Nanobody against a Bacteroidota glutaredoxin-dependent arsenate reductase: a walk through the interface mutations

The target is a glutaredoxin-dependent arsenate reductase from Bacteroidota (possibly one domain of a longer protein), an enzyme that converts arsenate to arsenite. The binder is a nanobody of 126 residues. Both are numbered sequentially along the chains shown, so the nanobody numbers do not follow an antibody scheme.

Target sequence: MVVYHNPKCRKSRAGLEYVRKHDPSATVVEYIREGISPEEVKKLISMLGIRPVELVRTQEDYYRENLKDTHPSDEEWYHILAENPRLIRRPVVVSNGKAVIADPPEKAGIFFNNQ
Starting nanobody: QVQLVESGGGLVQAGGSLRLSCAASGRTSSTSAYGWFRQAPGKEREIVGAIFWKTRSTYYADSVRGRVTISRDYAQNTVYLQMNSLKPEDTAVYYCAARKIPGGLLFSSPNGYAYWGQGTQVTVSS

The site is mostly helical. The target offers a stretch of helix with Glu75, Glu76, His79, Ile80 and Glu83, flanked by Tyr62, Asn66 and Leu67 on one side and Pro38 on the other. It is therefore greasy in places and negatively charged in others. In the starting model, the nanobody's CDR2 covers His79, Glu83 and Pro38 with Phe52, Thr55, Ser57 and Tyr59, while CDR3 brings Arg99 to Glu83, Ser108 to Glu76, and Leu106 and Phe107 to the greasy patch around Ile80. Nobody measured any binding here: the structures and the effects described below all come out of a prediction model. Each trial starts from the template, meaning the best design up to that point.

1. The first mutation was Gly103Ala, in CDR3. Gly103 sat near the target's Tyr62 and made only slight contact with it. One would expect the Gly103Ala variant to bind the target about as tightly as the template, so the template stayed as it was. Ala103 had no lasting contact with the target in the model. A single added methyl group at the edge of the interface probably had too little to touch to make a difference.

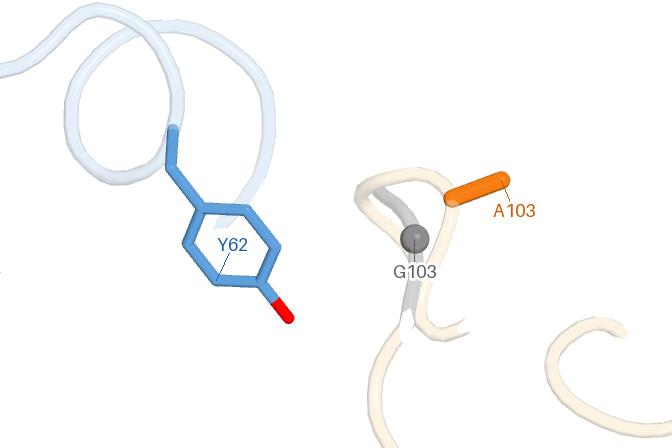
Close-up of Gly103Ala, with the old side chain in gray, the new one in orange and the target's Tyr62 in blue. Here and below, any dashes link polar atoms that lie close in one sampled model; a bond that most other predictions lack is treated as absent in the text.

2. Next came Ser108Arg, also in CDR3. Ser108 is a small polar residue that hydrogen-bonded to the target's Glu76. With Ser108Arg, the overall complex is predicted to be much more loosely bound, and the mutation was dropped. The model could not place this variant on the target with any confidence, so there are no new contacts to interpret. On charge alone, arginine next to a glutamate looks attractive. My inference is that its bulk was the problem in a spot that had held a small side chain.

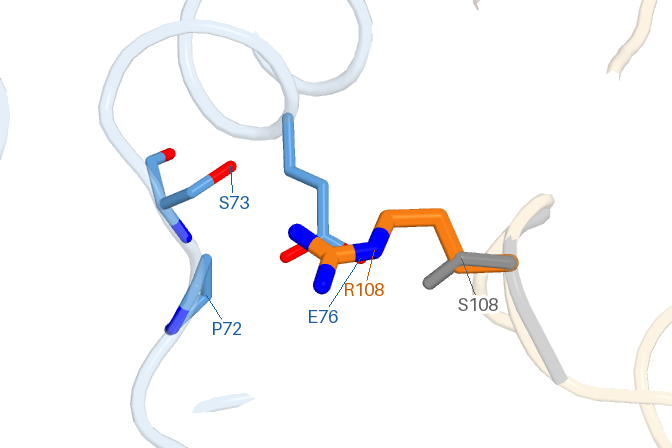
Close-up of Ser108Arg, laid onto the earlier design's pose, with the target's Pro72, Ser73 and Glu76.

3. This trial moved to CDR2 with Thr58Ala. Thr58 hydrogen-bonded to the target's His79, but through its backbone, not its side chain. My guess, going by the prediction, is that Thr58Ala strengthens binding, and it became part of the template. Ala58 kept the same backbone hydrogen bond to His79. Since the threonine side chain had no listed contact of its own, trimming it cost nothing visible. The contacts do not show where the gain came from.

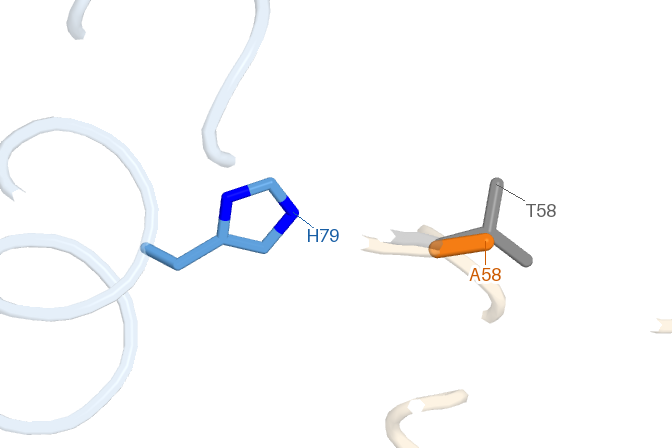
Close-up of Thr58Ala beside the target's His79.

4. Trp53Glu replaced a large aromatic residue in CDR2 with a negatively charged one. Trp53 had no steady contact with the target, despite its size. Comment attached to Trp53Glu: predicted to help binding, so it was carried forward. Glu53 made no steady contact either, which leaves the improvement unexplained by the interface. One possibility is that an exposed charged residue simply suits a solvent-facing position better than an exposed tryptophan.

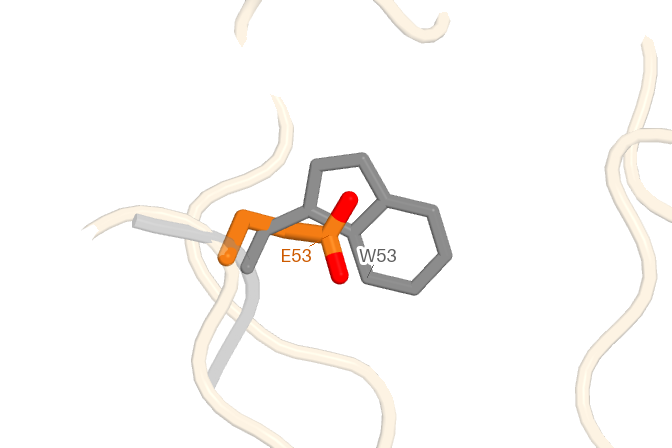
Close-up of Trp53Glu, where no target residue is close enough to be drawn.

5. Gly104Leu went back to CDR3. Gly104 made a backbone hydrogen bond to the target's Asn66. Probably, by the model's reckoning, Gly104Leu leaves the binder holding the target just as tightly, and the template did not change. Leu104 lost the bond to Asn66 and only grazed Tyr62, while the neighboring Gly103 gained a backbone hydrogen bond to Tyr62. One backbone bond was traded for another, which may be why the result came out even.

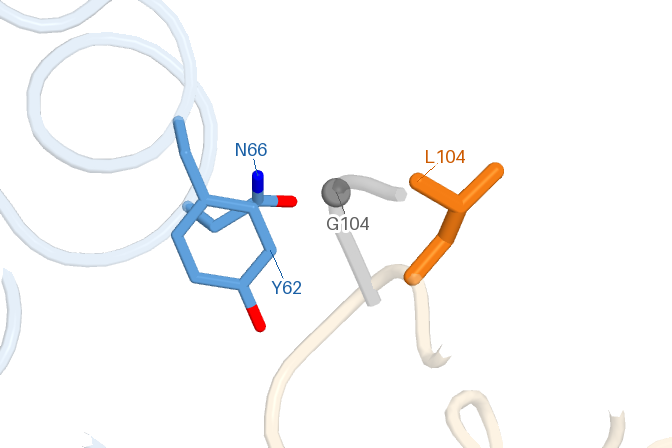
Close-up of Gly104Leu near the target's Tyr62 and Asn66.

6. Phe52Gln tested one of the central CDR2 residues. Phe52 lay against His79 and Glu83 of the target. One would expect the Phe52Gln variant to bind far more weakly than the template, and it was rejected. This is instructive, because Gln52 still touched both residues and added hydrogen bonds to Glu83 and to the backbone of His79. Around it, Thr55 moved from Pro38 to Ala82, and Leu106 from Leu67 to Pro72. The extra polar contacts apparently did not make up for the lost greasy aromatic surface.

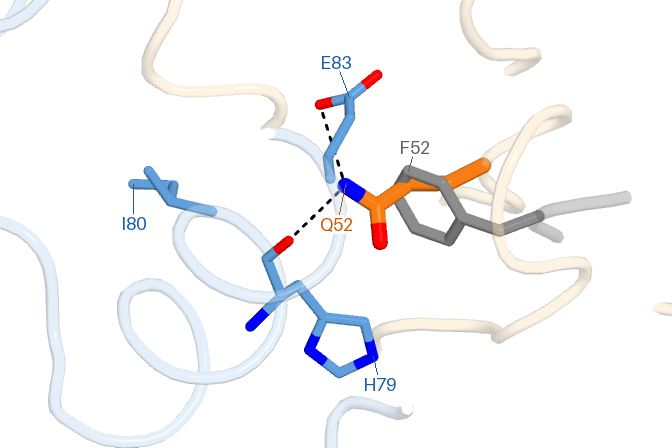
Close-up of Phe52Gln with the target's His79, Ile80 and Glu83.

7. Two CDR3 mutations were made together here, Gly103Ala and Gly104Lys. In the template, Gly103 lightly touched Tyr62, and Gly104 held Asn66 through its backbone. With Gly103Ala plus Gly104Lys, the overall complex seems more tightly bound in the prediction, and both mutations entered the template. Ala103 made light contacts with Tyr62, Glu83 and Asn84, Lys104 grazed Tyr62, and Leu105 gained a backbone hydrogen bond to Tyr62. A positive charge near an acidic surface is plausibly useful, but Lys104 was never tried alone, so the credit belongs to the pair.

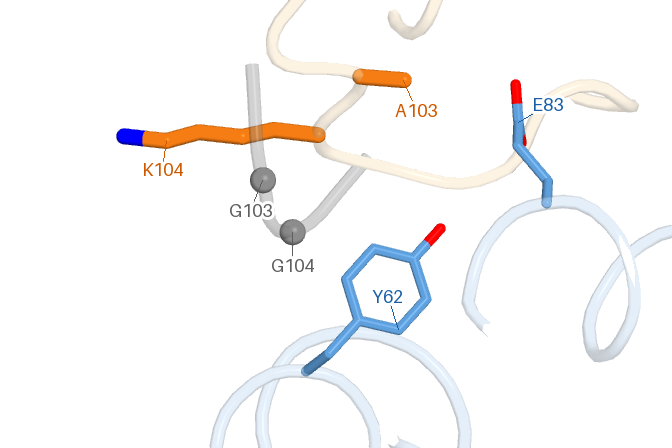
Close-up of Gly103Ala and Gly104Lys, with the old binder laid onto the new pose and the target's Tyr62 and Glu83 drawn.

8. Gly112Ser lies further along CDR3, at a position with no steady target contact. My guess from the prediction is that Gly112Ser strengthens binding, and it was kept. Ser112 did not touch the target either, yet contacts changed elsewhere. Lys54 now hydrogen-bonded to the backbone of Glu83, Thr55 shifted from Pro38 to Ala82, and Leu106 shifted from Leu67 to Pro72, while Leu105 lost its bond to Tyr62. The effect must be indirect. Serine is less flexible than glycine, so a steadier loop is one possible reason.

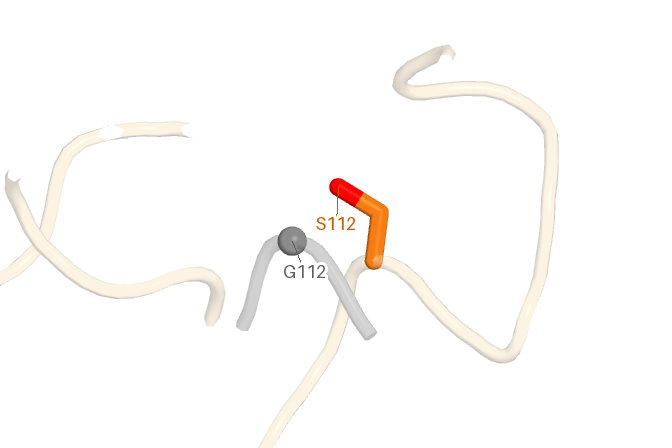
Close-up of Gly112Ser, where no target residue is close enough to be drawn.

9. Ala58Lys returned to the CDR2 position that had become alanine, whose backbone bonds to His79. Comment attached to Ala58Lys: predicted to hurt binding badly, so the template kept Ala58. Lys58 still made the backbone bond, but other contacts disappeared: Lys54 to the Glu83 backbone, Thr55 on Ala82, and the salt bridge between Arg65 and the target's Glu75. A long, charged side chain probably disturbs its surroundings at this position.

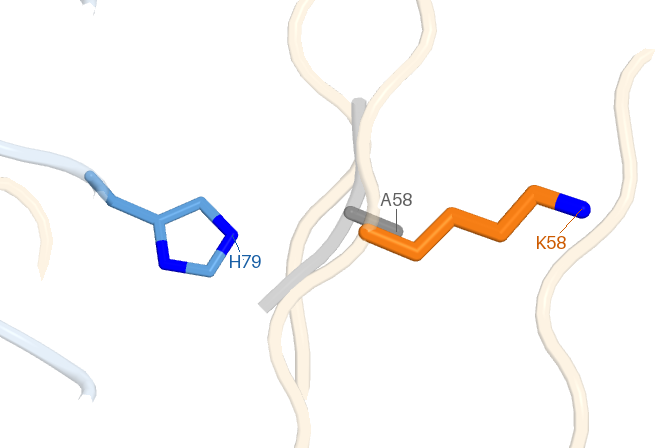
Close-up of Ala58Lys beside the target's His79.

10. Ala58Thr and Tyr59Met were made together. Ala58 had its backbone bond to His79, and Tyr59 lay across Glu75, Glu76 and His79. Probably, if the model is right, this pair leaves the binder holding the target far less tightly, and neither mutation was kept. The variant could not be positioned reliably, so its contacts cannot be read. Losing the tyrosine ring, with its hydroxyl group, is a reasonable suspect, but the trial cannot separate the two changes.

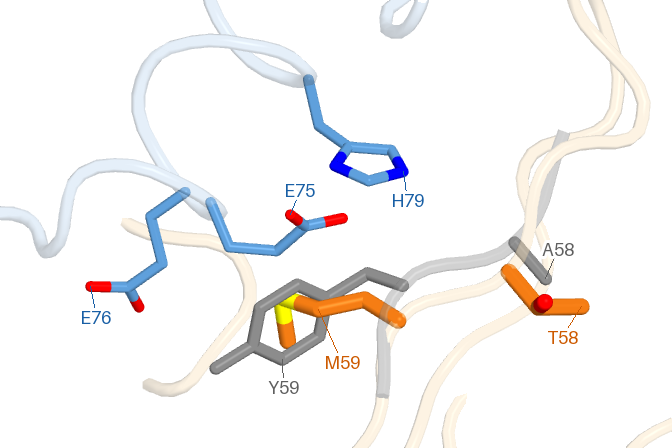
Close-up of Tyr59Met and Ala58Thr with the target's Glu75, Glu76 and His79.

11. Ser108Thr was a gentler change at the position opposite Glu76, where Ser108 made its hydrogen bond. One would expect the Ser108Thr variant to bind the target more weakly than the template, so the serine stayed. Thr108 rested against Glu76 without the hydrogen bond. Tyr59 picked up a bond to Glu76, but Lys54 lost its bond to the Glu83 backbone and Leu106 lost Pro72. Even one extra methyl group seems to be unwelcome here.

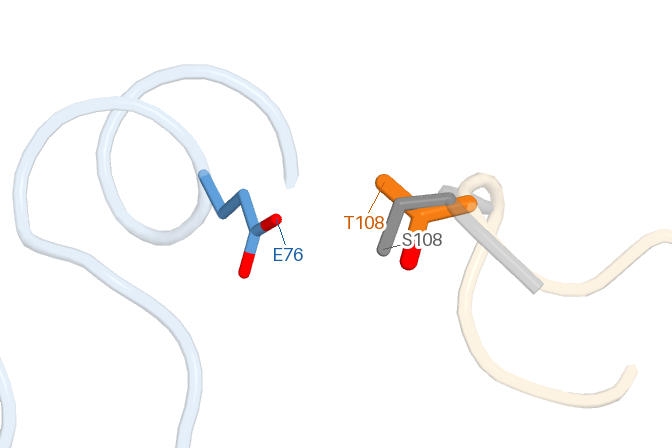
Close-up of Ser108Thr beside the target's Glu76.

12. Thr55Ser and Tyr59Phe were combined in CDR2. Thr55 packed against Ala82, and Tyr59 covered Glu75, Glu76 and His79. With both mutations, the overall complex seems more loosely bound in the prediction, and the template was left alone. Phe59 kept all three of tyrosine's neighbors, whereas Ser55 made only slight contact with Pro38. The Lys54 bond to Glu83 and the Arg65 salt bridge to Glu75 were also gone. Serine's smaller side chain may fill the space less well, though the share of each mutation is unknown.

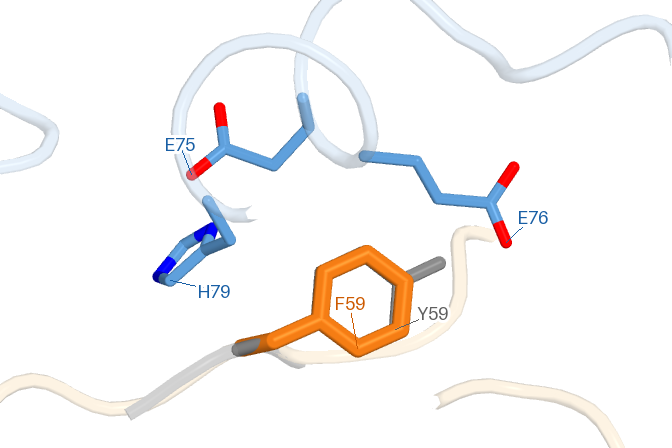
Close-up of Tyr59Phe with the target's Glu75, Glu76 and His79.

13. Thr55Val tested the same CDR2 position alone, swapping threonine's hydroxyl for a methyl group at nearly the same size. Thr55 was packed against Ala82. My guess, again from the prediction, is that Thr55Val weakens binding, and it was not kept. Val55 made only slight contacts with Ile36, Pro38 and Ala82, and Lys54 again lost its bond to the Glu83 backbone. A greasier side chain did not bring better packing, and the contacts do not say why.

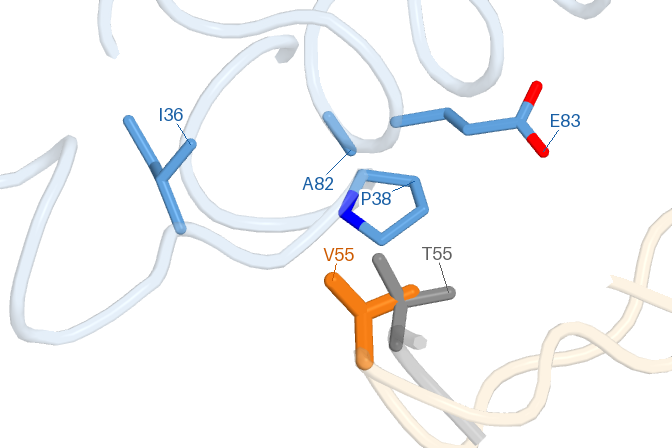
Close-up of Thr55Val with the target's Ile36, Pro38, Ala82 and Glu83.

14. Ser108Asp put a negative charge where Ser108 had bonded to Glu76. Comment attached to Ser108Asp: predicted to hurt binding severely, so it was discarded. Asp108 sat close to Glu76, which carries the same charge. Tyr59 gained a bond to Glu76, Lys104 gained a backbone bond to Asn66, and Leu106 returned to Leu67. Against that, the Lys54, Thr55 and Leu105 contacts with Glu83, Ala82 and Asn66 were lost. Repulsion between the two acids is the likeliest reason.

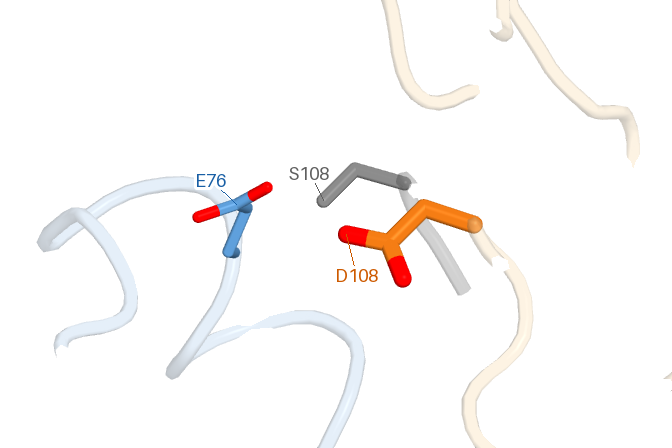
Close-up of Ser108Asp beside the target's Glu76.

15. Phe52His was a second test of the aromatic residue lying on His79 and Glu83. Probably, as modelled, Phe52His leaves the binder holding the target far less tightly, and the template kept Phe52. His52 packed against His79 and hydrogen-bonded to it, but lost its contact with Glu83, and Lys54 lost its bond there too. As with glutamine, a new hydrogen bond did not compensate; histidine is aromatic, but smaller and more polar than phenylalanine.

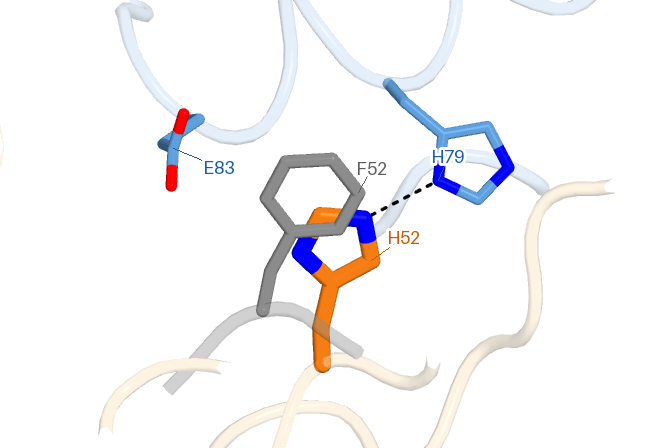
Close-up of Phe52His with the target's His79 and Glu83.

The best design is therefore the template left after Gly112Ser. It carries Trp53Glu, Thr58Ala, Gly103Ala, Gly104Lys and Gly112Ser, and it is predicted to bind far better than the starting nanobody.

Final nanobody: QVQLVESGGGLVQAGGSLRLSCAASGRTSSTSAYGWFRQAPGKEREIVGAIFEKTRSAYYADSVRGRVTISRDYAQNTVYLQMNSLKPEDTAVYYCAARKIPAKLLFSSPNSYAYWGQGTQVTVSS

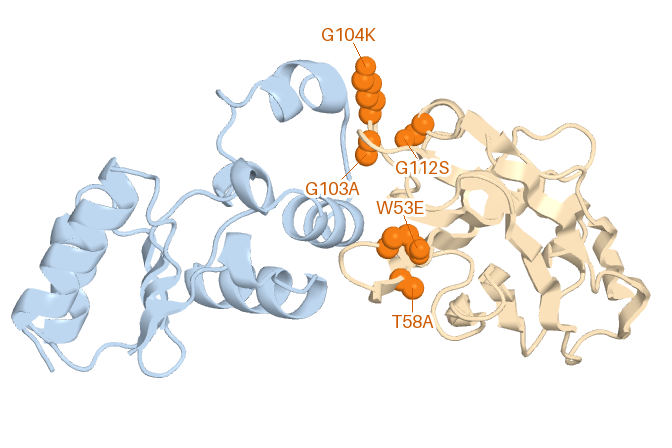
The whole final complex, with the target in pale blue, the binder in pale orange, and the side chains that differ from the start as orange spheres.

What does this target want from a binder? The predictions favor a large, greasy aromatic residue at 52, against His79 and Glu83; polar replacements scored far worse even when they formed hydrogen bonds. At 108, facing Glu76, they favor a small serine, and they disfavor added bulk or a negative charge. Position 55 is best left as threonine, since valine was predicted to be worse, and serine was too, although only alongside Tyr59Phe. Position 58 needs its backbone bond to His79 and a small side chain: alanine beat threonine, and lysine did badly. Tyr59 looks worth keeping for its broad contact with Glu75, Glu76 and His79, but it was only ever changed together with a neighbor. The acidic surface also gives positive residues a role, as with Arg99 on Glu83 and Arg65 on Glu75, although neither was mutated. Finally, Trp53Glu and Gly112Ser are reminders that positions off the interface can matter in the predictions, even when the contacts give no clear reason.